# Shaping a nanobody against YaaA

The target is the S4 domain-containing protein YaaA, from the Terrabacteria group.

Target sequence: MKKIFISTEYITLNQFLKMAGLINNGGQAKFWLLENEVIVDKKKEDRRGRKLYDQMIVKIGNQLYQIVKTDESR

Starting nanobody, numbered sequentially rather than by an antibody scheme: EVQLVESGGGVVQPGRSLRLSCAASGFTISDYVMHWVRQAPGKGLEWIGNIQPGGTTYYNPSLKSLVTISRDDSTNTLYLQMNSLRAEDTAIYYCAKNLNPDVPIIFSENFLYWGKGTLVTVSS

Modelled complex:
């Protein structure tokens, strides 16, 4: 399981897909989601604007990702 | 030419501290988010933390109490202080320059310029 560290309360699914290297920009997310299954917390998800919060689990194929919120230290 | 050269690795005993250095050339480190990342033998990459242009640091929550990231802008050098080292801290340690400033996420392995790495072995 890979950890995806965020500094905000959430990221959207399109931001996640860009960060994971699966798309080059957010405009590609709609088309990509039509062709690829994404599971968020055990449910299929196809909305590019889906908010992903701390501790949520994203599955794409056999790869699991966990969203981990981190706070600034200085 | 951009270069990142890590140093300070070696064999250390458990419970000891170690400071790693990352000498940067070809760019000004205070203009970029700079990361420390490690890879233990046969394992995936593990993000340690970063330092922002303004000096704010973020850490992997699992390592936060054991590490400190700092930067010396006058020598263009990034540092990683590690305390209370354990055998599981054995890894190749990399510094990395962040290449993608337009996302709110702190770390993405897909948008980094990687240093050469320095090996740390924690062994009794």
């Amino acid at each position: 399981m890979k950890k995806i560290f965020i500094s905000t309360e959430y990221i959207t699914l399109n931001q996640f897909l860009k960060m994971a290297g699966l798309i080059n920009n957010g405009g590609q997310a709609k088309f990509w989601l039509l062709e690829n299954e994404v599971i968020v917390d055990k449910k299929k998800e196809d909305r590019r604007g889906r908010k992903l919060y701390d501790q949520m689990i994203v599955k794409i194929g056999n790869q699991l990702y966990q969203i981990v919120k981190t706070d600034e230290s200085r | 030419e951009v270069q990142l050269v890590e140093s300070g690795g070696g064999v250390v005993q458990p419970g000891r501290s170690l400071r790693l250095s990352c000498a940067a050339s070809g760019f000004t480190i205070s203009d970029y988010v700079m990361h420390w990342v490690r890879q233990a033998p046969g394992k995936g990459l593990e993000w340690i933390g970063n330092i922002q242009p303004g000096g704010t640091t973020y850490y992997n929550p699992s390592l936060k109490s054991l590490v400190t990231i700092s930067r010396d802008d006058s020598t263009n050098t990034l540092y990683l202080q590690m305390n209370s080292l354990r055998a599981e801290d054995t890894a190749i340690y990399y510094c990395a320059k962040n290449l993608n400033p337009d996302v709110p996420i702190i770390f993405s392995e897909n948008f980094l310029y990687w240093g050469k790495g320095t090996l740390v072995t924690v062994s009794s």

All structures and binding effects described here are computed predictions, not measurements.

## 1. p.Gly55Asp/p.Thr57Ile/p.Ser108Asp

With p.Gly55Asp/p.Thr57Ile/p.Ser108Asp, the binder is predicted to underperform the starting design. The mutations add a negative charge to each of the CDR2 and CDR3 loops and make position 57 more hydrophobic. Neither design can be placed reliably on the target, so contacts offer no explanation.

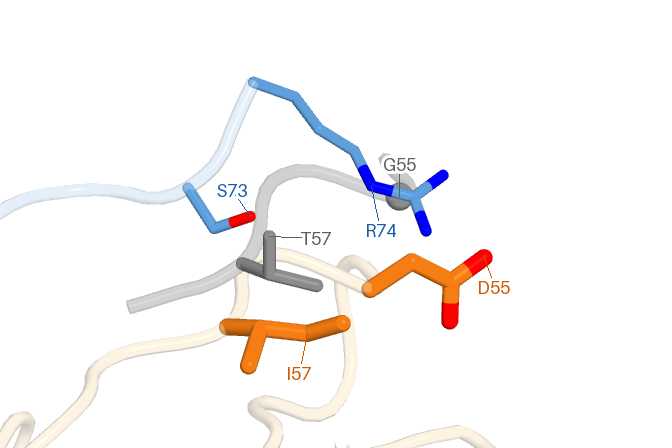
Close-up of p.Thr57Ile and p.Gly55Asp, with old side chains in gray, new ones in orange, and target Ser73 and Arg74 in blue. Throughout, dashed lines are the polar contacts of just the one model drawn; the text follows the consensus of the predictions, so the two can differ.

## 2. p.Pro104Phe/p.Ile105Val/p.Phe107Tyr

The p.Pro104Phe/p.Ile105Val/p.Phe107Tyr variant is predicted to bind better than the start, and these CDR3 mutations are carried forward. A credible binding geometry now emerges. Binder Phe104 hydrogen-bonds through its backbone to target Ser7 and rests against Thr8. Binder Val105 meets the target's hydrophobic Ile11 and Met19, while binder Tyr107 lies against target Phe5 and pairs with its backbone. Replacing proline frees a backbone NH, which may help this strand-like pairing, but no mutation can be credited alone.

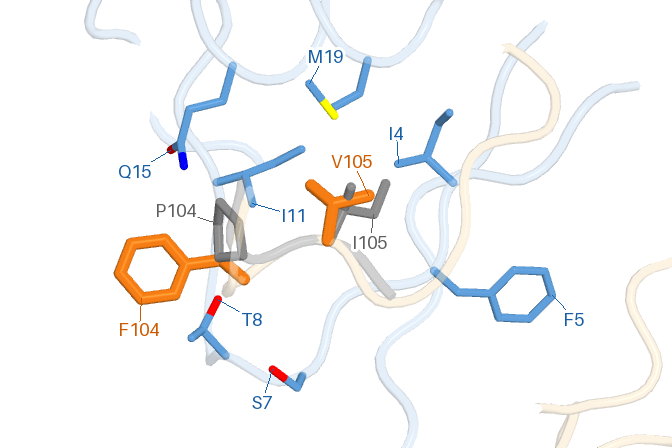
Close-up of p.Ile105Val and p.Pro104Phe with target Phe5, Ser7, Thr8, Ile11 and Met19.

## 3. p.Phe111Leu

For p.Phe111Leu, the prediction is looser binding than in the best design so far. Binder Phe111, in CDR3, lies against target Lys18 and Met19, and with leucine the complex is no longer well defined. Leucine is hydrophobic too, but may not reproduce the fit of the flat ring.

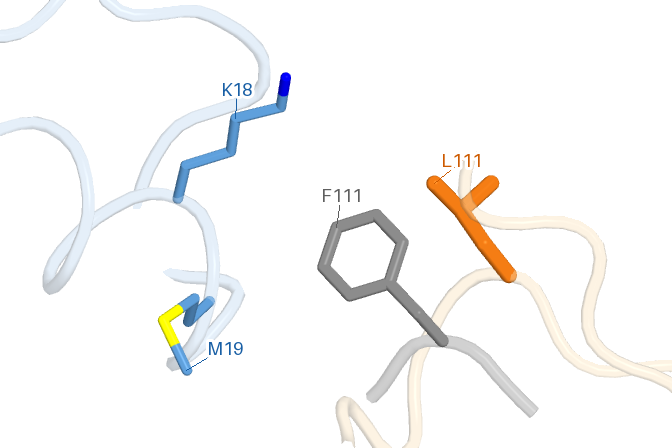
Close-up of p.Phe111Leu with target Lys18 and Met19.

## 4. p.Phe111Val

When p.Phe111Val is introduced into the best design so far, predicted binding declines. Valine has still less reach toward target Lys18 and Met19, and the binder's placement again becomes uncertain. In this background, a smaller aliphatic group seems a poor substitute for the ring.

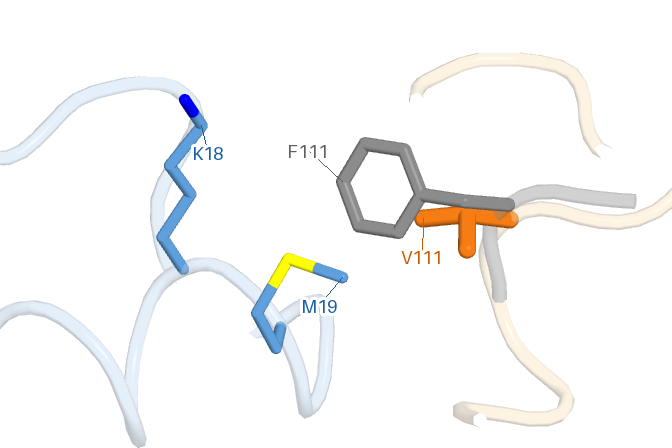
Close-up of p.Phe111Val with target Lys18 and Met19.

## 5. p.Gly55Gln/p.Tyr58Phe/p.Ser108Asp

Applied to the best design so far, p.Gly55Gln/p.Tyr58Phe/p.Ser108Asp is predicted to disfavor binding. Beforehand, binder Gly55 has no lasting contact, Tyr58 touches target Ser7, Thr70, Asp71 and Glu72, and binder Ser108 hydrogen-bonds to the backbone of target Met19. The variant finds no dependable fit. Losing either hydroxyl could matter, and charged aspartate cannot donate a hydrogen bond as serine can.

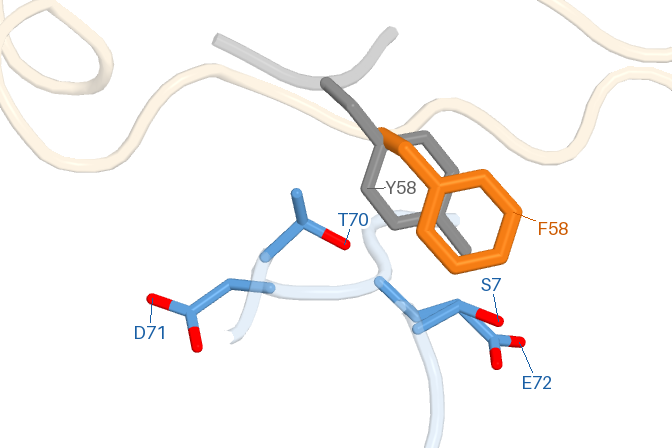
Close-up of p.Tyr58Phe with target Ser7, Thr70, Asp71 and Glu72.

## 6. p.Gly54Ala/p.Thr56Ala/p.Ser108Gly

With p.Gly54Ala/p.Thr56Ala/p.Ser108Gly, the binder is predicted to fall far short of the best design so far. Binder Gly54 has no stable contact to lose, but Thr56 leans on target Glu72, and binder Ser108 supplies the hydroxyl that bonds to target Met19. Trimming these side chains, and perhaps loosening CDR3 with glycine, may explain why no clear binding mode remains.

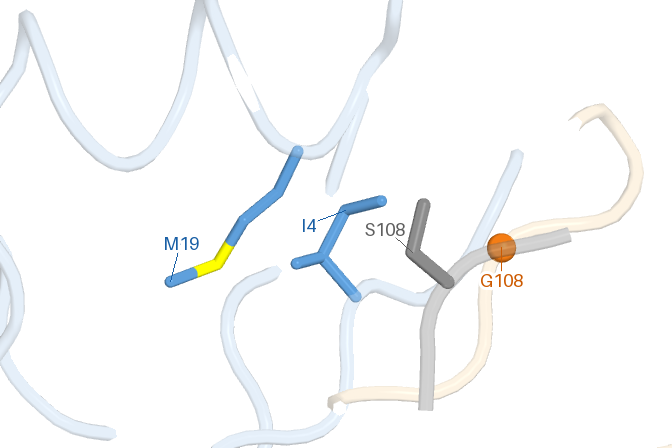
Close-up of p.Ser108Gly with target Ile4 and Met19.

## 7. p.Thr57Ile/p.Asn100Ile/p.Tyr107Phe

The p.Thr57Ile/p.Asn100Ile/p.Tyr107Phe variant is expected to bind worse than the best design so far. Before mutation, binder Thr57 pairs with the backbone of target Ser73, Asn100 touches target Met19, and Tyr107 engages target Phe5. Each replacement removes a polar group, but the resulting geometry is too uncertain to show which loss matters.

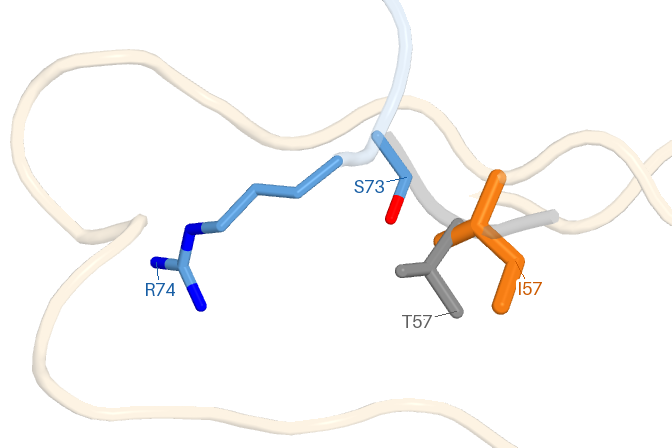
Close-up of p.Thr57Ile with target Ser73 and Arg74.

## 8. p.Val103Pro

When p.Val103Pro enters the best design so far, predicted binding improves, and the mutation is kept. Binder Val103 only grazes target Ser7, whereas Pro103 hydrogen-bonds to it through the backbone. Proline may hold CDR3 in a suitable shape. The gain comes even though binder Ile106, Asn110 and Phe111 lose their packing against target Phe5, Gly21 and Lys18, respectively.

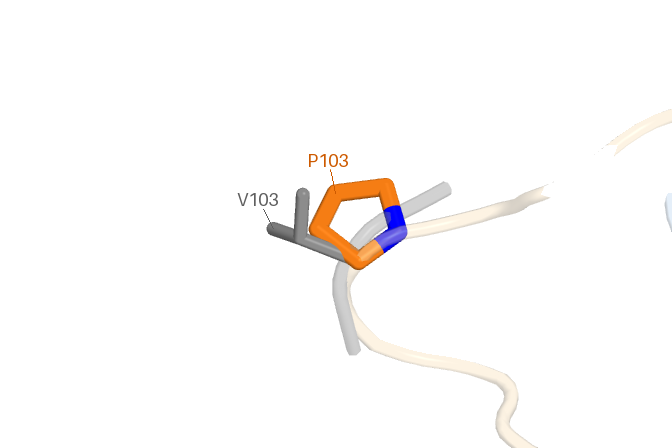
Close-up of p.Val103Pro, with no target residue near enough to be drawn.

## 9. p.Thr56Glu/p.Glu109Asp/p.Phe111Tyr

For p.Thr56Glu/p.Glu109Asp/p.Phe111Tyr, modelled binding is looser than in the best design so far. Binder Glu56 brings a like charge close to target Glu72, and the shorter Asp109 gives up the salt bridge that Glu109 makes with target Lys2. Binder Pro103 also loses its bond to target Ser7. These costs apparently outweigh new hydrogen bonds from binder Tyr111 to the backbone of target Lys18 and from binder Asp102 to target Gln15.

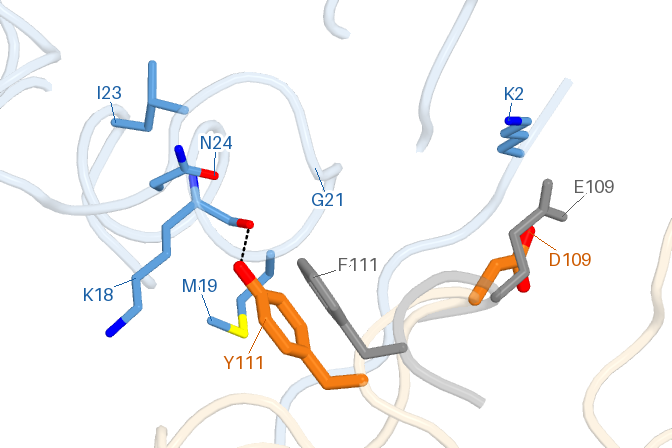
Close-up of p.Phe111Tyr and p.Glu109Asp with target Lys2, Lys18 and Met19.

## 10. p.Thr57Ile

Applied alone to the best design so far, p.Thr57Ile is predicted to disfavor binding. Binder Ile57 keeps the backbone pairing with target Ser73 but lacks the hydroxyl through which threonine also bonds to that residue. This loss plausibly explains the decline, despite new contacts from binder Asp102 and Val105 to target Gln15.

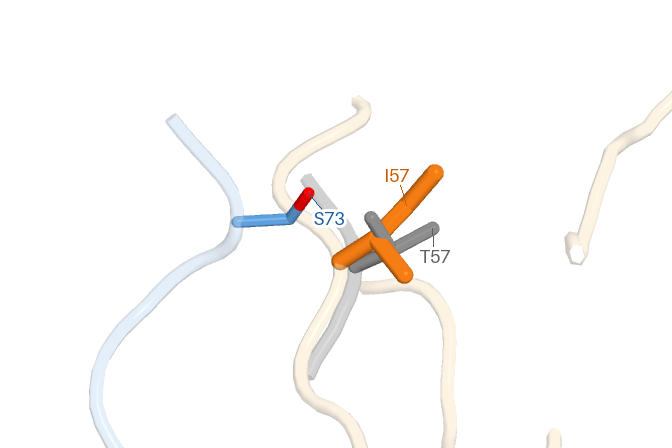
Close-up of p.Thr57Ile with target Ser73.

## 11. p.Phe104Leu/p.Val105Ile/p.Tyr107Phe

With p.Phe104Leu/p.Val105Ile/p.Tyr107Phe, the binder is predicted to underperform the best design so far by a wide margin. Binder Leu104 only skims the surface, and Ile105 keeps target Met19 but loses Ile11. The backbone bonds from binder positions 103 and 104 to target Ser7, and from 107 to target Phe5, disappear, suggesting that CDR3 sits less snugly.

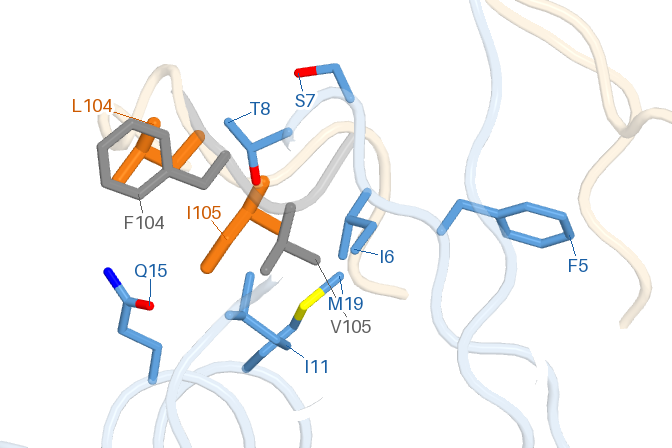
Close-up of p.Phe104Leu and p.Val105Ile with target Phe5, Ser7, Thr8, Ile11 and Met19.

## 12. p.Pro103Val/p.Tyr107Val/p.Asn110Asp

The p.Pro103Val/p.Tyr107Val/p.Asn110Asp variant is expected to bind far worse than the best design so far. It reverses the helpful proline mutation and removes the ring that lies on target Phe5. It also puts a carboxylate where binder Asn110 hydrogen-bonds to the backbone of target Met19 and Ala20. Any of these could contribute, and no reliable complex is obtained.

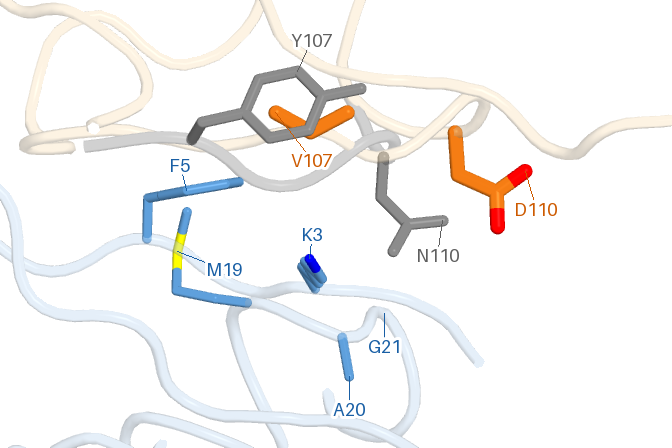
Close-up of p.Tyr107Val and p.Asn110Asp, laid onto the earlier design's pose, with target Phe5, Met19, Ala20 and Gly21.

## 13. p.Tyr58Asn/p.Asp102Leu/p.Tyr107Phe

For p.Tyr58Asn/p.Asp102Leu/p.Tyr107Phe, computed binding is much looser than in the best design so far. Binder Tyr58 spans target Thr70, Asp71 and Glu72, a stretch that asparagine is probably too small to cover. The binder also loses the charge of Asp102 beside target Met19 and the hydroxyl of its own Tyr107. The variant's placement is unresolved, leaving the cause open.

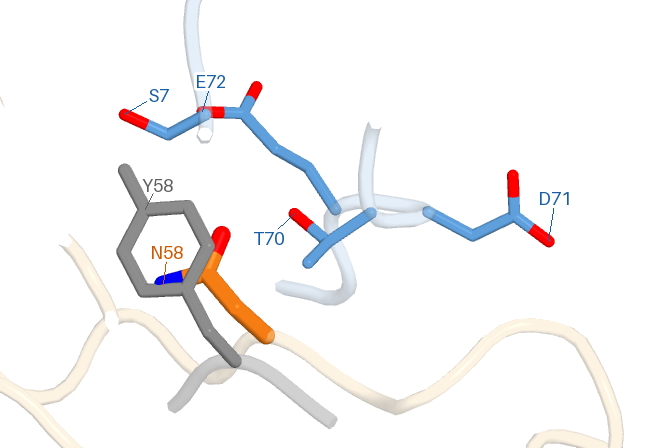
Close-up of p.Tyr58Asn with target Ser7, Thr70, Asp71 and Glu72.

## 14. p.Val33Ala/p.Thr57Ile/p.Phe111Gly

When p.Val33Ala/p.Thr57Ile/p.Phe111Gly is introduced into the best design so far, predicted binding improves, and all three mutations are carried forward. Binder position 33, in CDR1, has no persistent contact before or after. Binder Ile57 keeps only the backbone pairing with target Ser73, and Gly111 gives up the contact with target Met19. Elsewhere, binder Asn100 gains packing against target Met19, Asn110 against target Ala20, and Phe104 gains further backbone bonding to target Ser7.

Since p.Thr57Ile alone is unfavorable, the gain presumably comes from the other mutations or from the combination. Glycine may let CDR3 settle in a way that leucine and valine at 111 do not, although those variants have a different background.

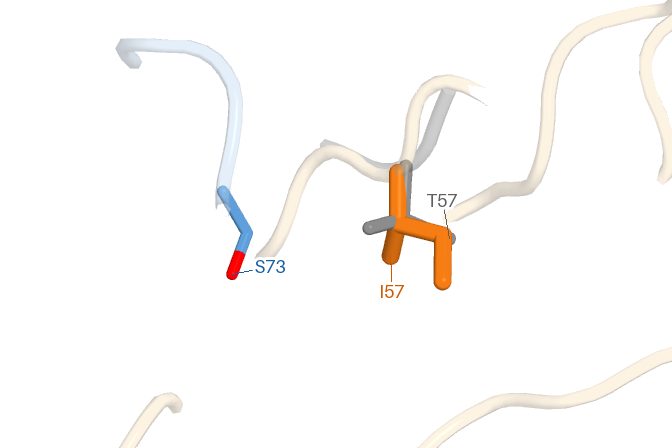
Close-up of p.Thr57Ile with target Ser73.

## 15. p.Ile57Val/p.Asn100Arg/p.Phe104Trp

Applied to the best design so far, p.Ile57Val/p.Asn100Arg/p.Phe104Trp is predicted to disfavor binding strongly. Binder Val57 preserves the pairing with target Ser73, but Arg100 loses touch with target Met19. Binder Trp104 abandons target Ser7 and Thr8 for Gln15. The larger CDR3 side chains may not fit where their predecessors sit.

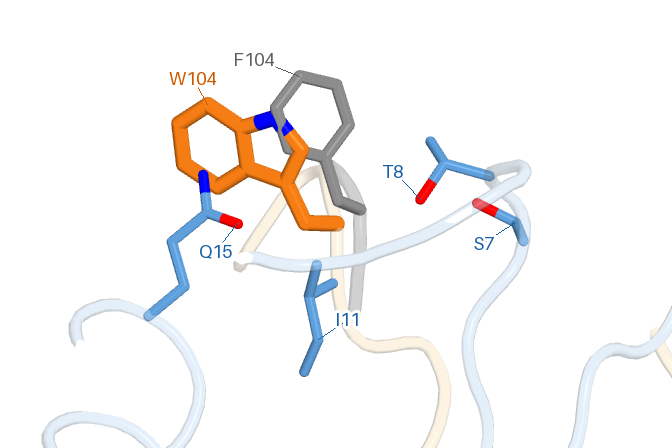
Close-up of p.Phe104Trp with target Ser7, Thr8, Ile11 and Gln15.

## 16. p.Phe104Ile/p.Val105Ile/p.Tyr107Phe

With p.Phe104Ile/p.Val105Ile/p.Tyr107Phe, the binder is predicted to perform far below the best design so far. Yet all three positions retain their contacts. Binder Asn100 leaves target Met19, while binder Ile106 and Asn110 gain interactions with target Phe5 and Ala20, respectively. The contacts do not explain so large a decline.

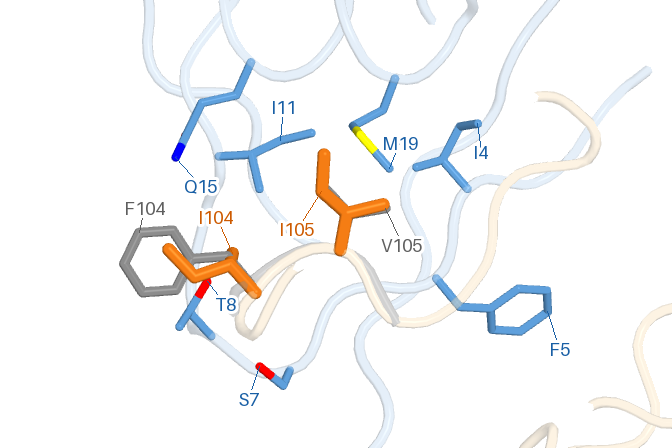
Close-up of p.Phe104Ile and p.Val105Ile with target Phe5, Ser7, Thr8, Ile11 and Met19.

## 17. p.Phe104Pro/p.Val105Ile/p.Tyr107Phe

The p.Phe104Pro/p.Val105Ile/p.Tyr107Phe variant is expected to bind far worse than the best design so far. It restores the starting residues at these positions. Their contacts persist, including the backbone bonds from binder position 104 to target Ser7, so a free NH there is unlikely to explain variant 2. Binder Asn100 again leaves target Met19, but the size of the loss remains unexplained.

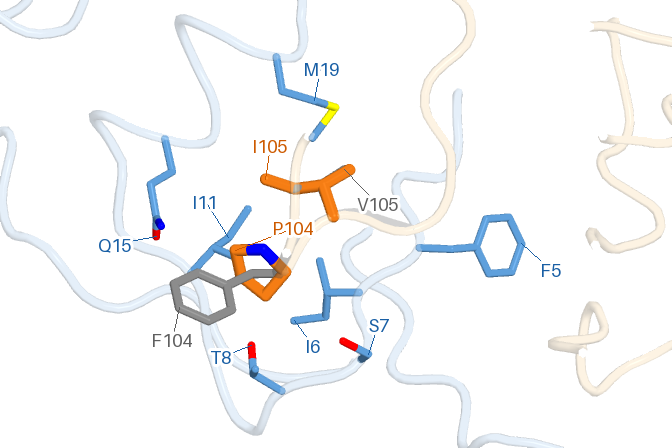
Close-up of p.Phe104Pro and p.Val105Ile with target Ser7, Thr8, Ile11, Gln15 and Met19.

## 18. p.Ile57Leu

For p.Ile57Leu, predicted binding is on par with the best design so far, which keeps Ile57. Both binder residues pair with target Ser73 through the backbone, an interaction that seems indifferent to where the side chain branches.

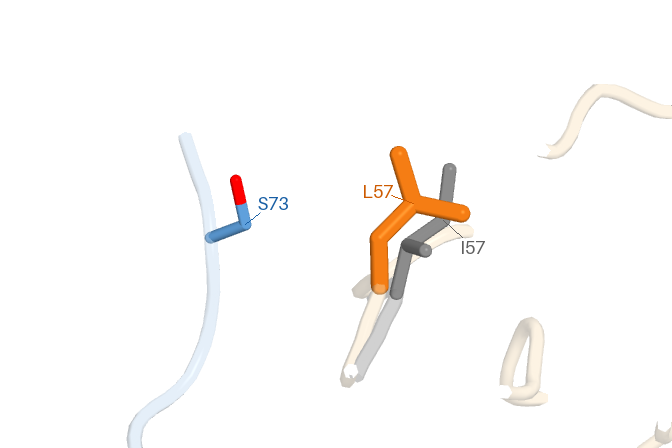
Close-up of p.Ile57Leu with target Ser73.

## 19. p.Tyr58Pro

When p.Tyr58Pro is introduced into the best design so far, predicted binding declines sharply. Binder Pro58 still touches target Thr70 but no longer reaches Ser7, Asp71 or Glu72. Nearby, binder Tyr59 loses its bond to target Thr70, and binder Pro61 leaves target Phe5 and Thr70. Target Asp71 gains a backbone bond with binder Tyr59 and a salt bridge with binder Lys64, but these apparently cannot replace the lost packing.

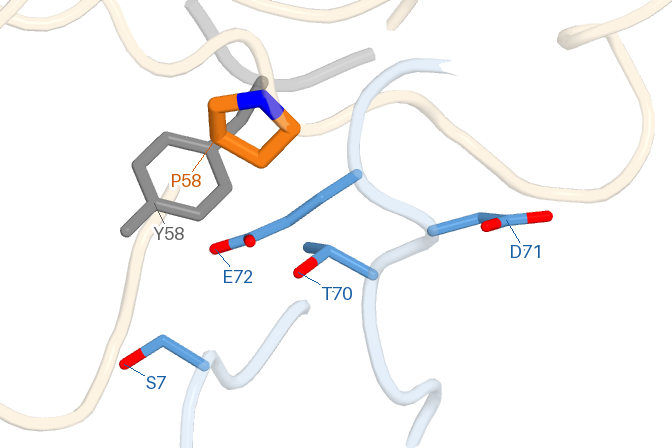
Close-up of p.Tyr58Pro with target Ser7, Thr70, Asp71 and Glu72.

## What YaaA wants from a binder

The best design overall is variant 14, which is predicted to bind far better than the start, with moderate confidence in its modelled interface. It carries p.Val33Ala/p.Thr57Ile/p.Val103Pro/p.Pro104Phe/p.Ile105Val/p.Phe107Tyr/p.Phe111Gly.

Final sequence: EVQLVESGGGVVQPGRSLRLSCAASGFTISDYAMHWVRQAPGKGLEWIGNIQPGGTIYYNPSLKSLVTISRDDSTNTLYLQMNSLRAEDTAIYYCAKNLNPDPFVIYSENGLYWGKGTLVTVSS

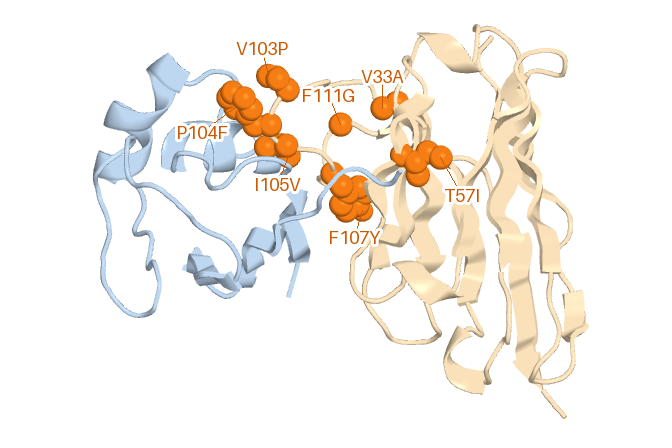
The whole final complex, with the target in pale blue, the binder in pale orange and side chains that differ from the start as orange spheres.

The predictions favor a CDR3 whose backbone pairs with target Phe5 and Ser7. Proline at binder position 103 helps on its own. Aromatic Phe104, small hydrophobic Val105 and Tyr107 are supported as a group. Further along, the favored binder has a hydroxyl at 108 for the backbone of target Met19, a glutamate at 109 long enough to reach target Lys2, and neutral asparagines at 100 and 110, though none of these is tested alone.

In CDR2, the predictions favor a broad tyrosine ring at 58, covering target Ser7 and Thr70 to Glu72, while the binder's framework residues Trp47 and Pro61 rest on target Phe5 and Thr70. Binder position 57 pairs with the backbone of target Ser73. Isoleucine and leucine serve about equally there, and threonine is preferred to isoleucine in the one direct comparison.

The predictions argue against proline at binder position 58 and against leucine or valine in place of Phe111, although glycine at 111 works in combination. With less certainty, since these mutations come in groups, they also disfavor acidic residues at 56, 108 or 110, bulkier residues at 100 and 104, and any replacement of Tyr107.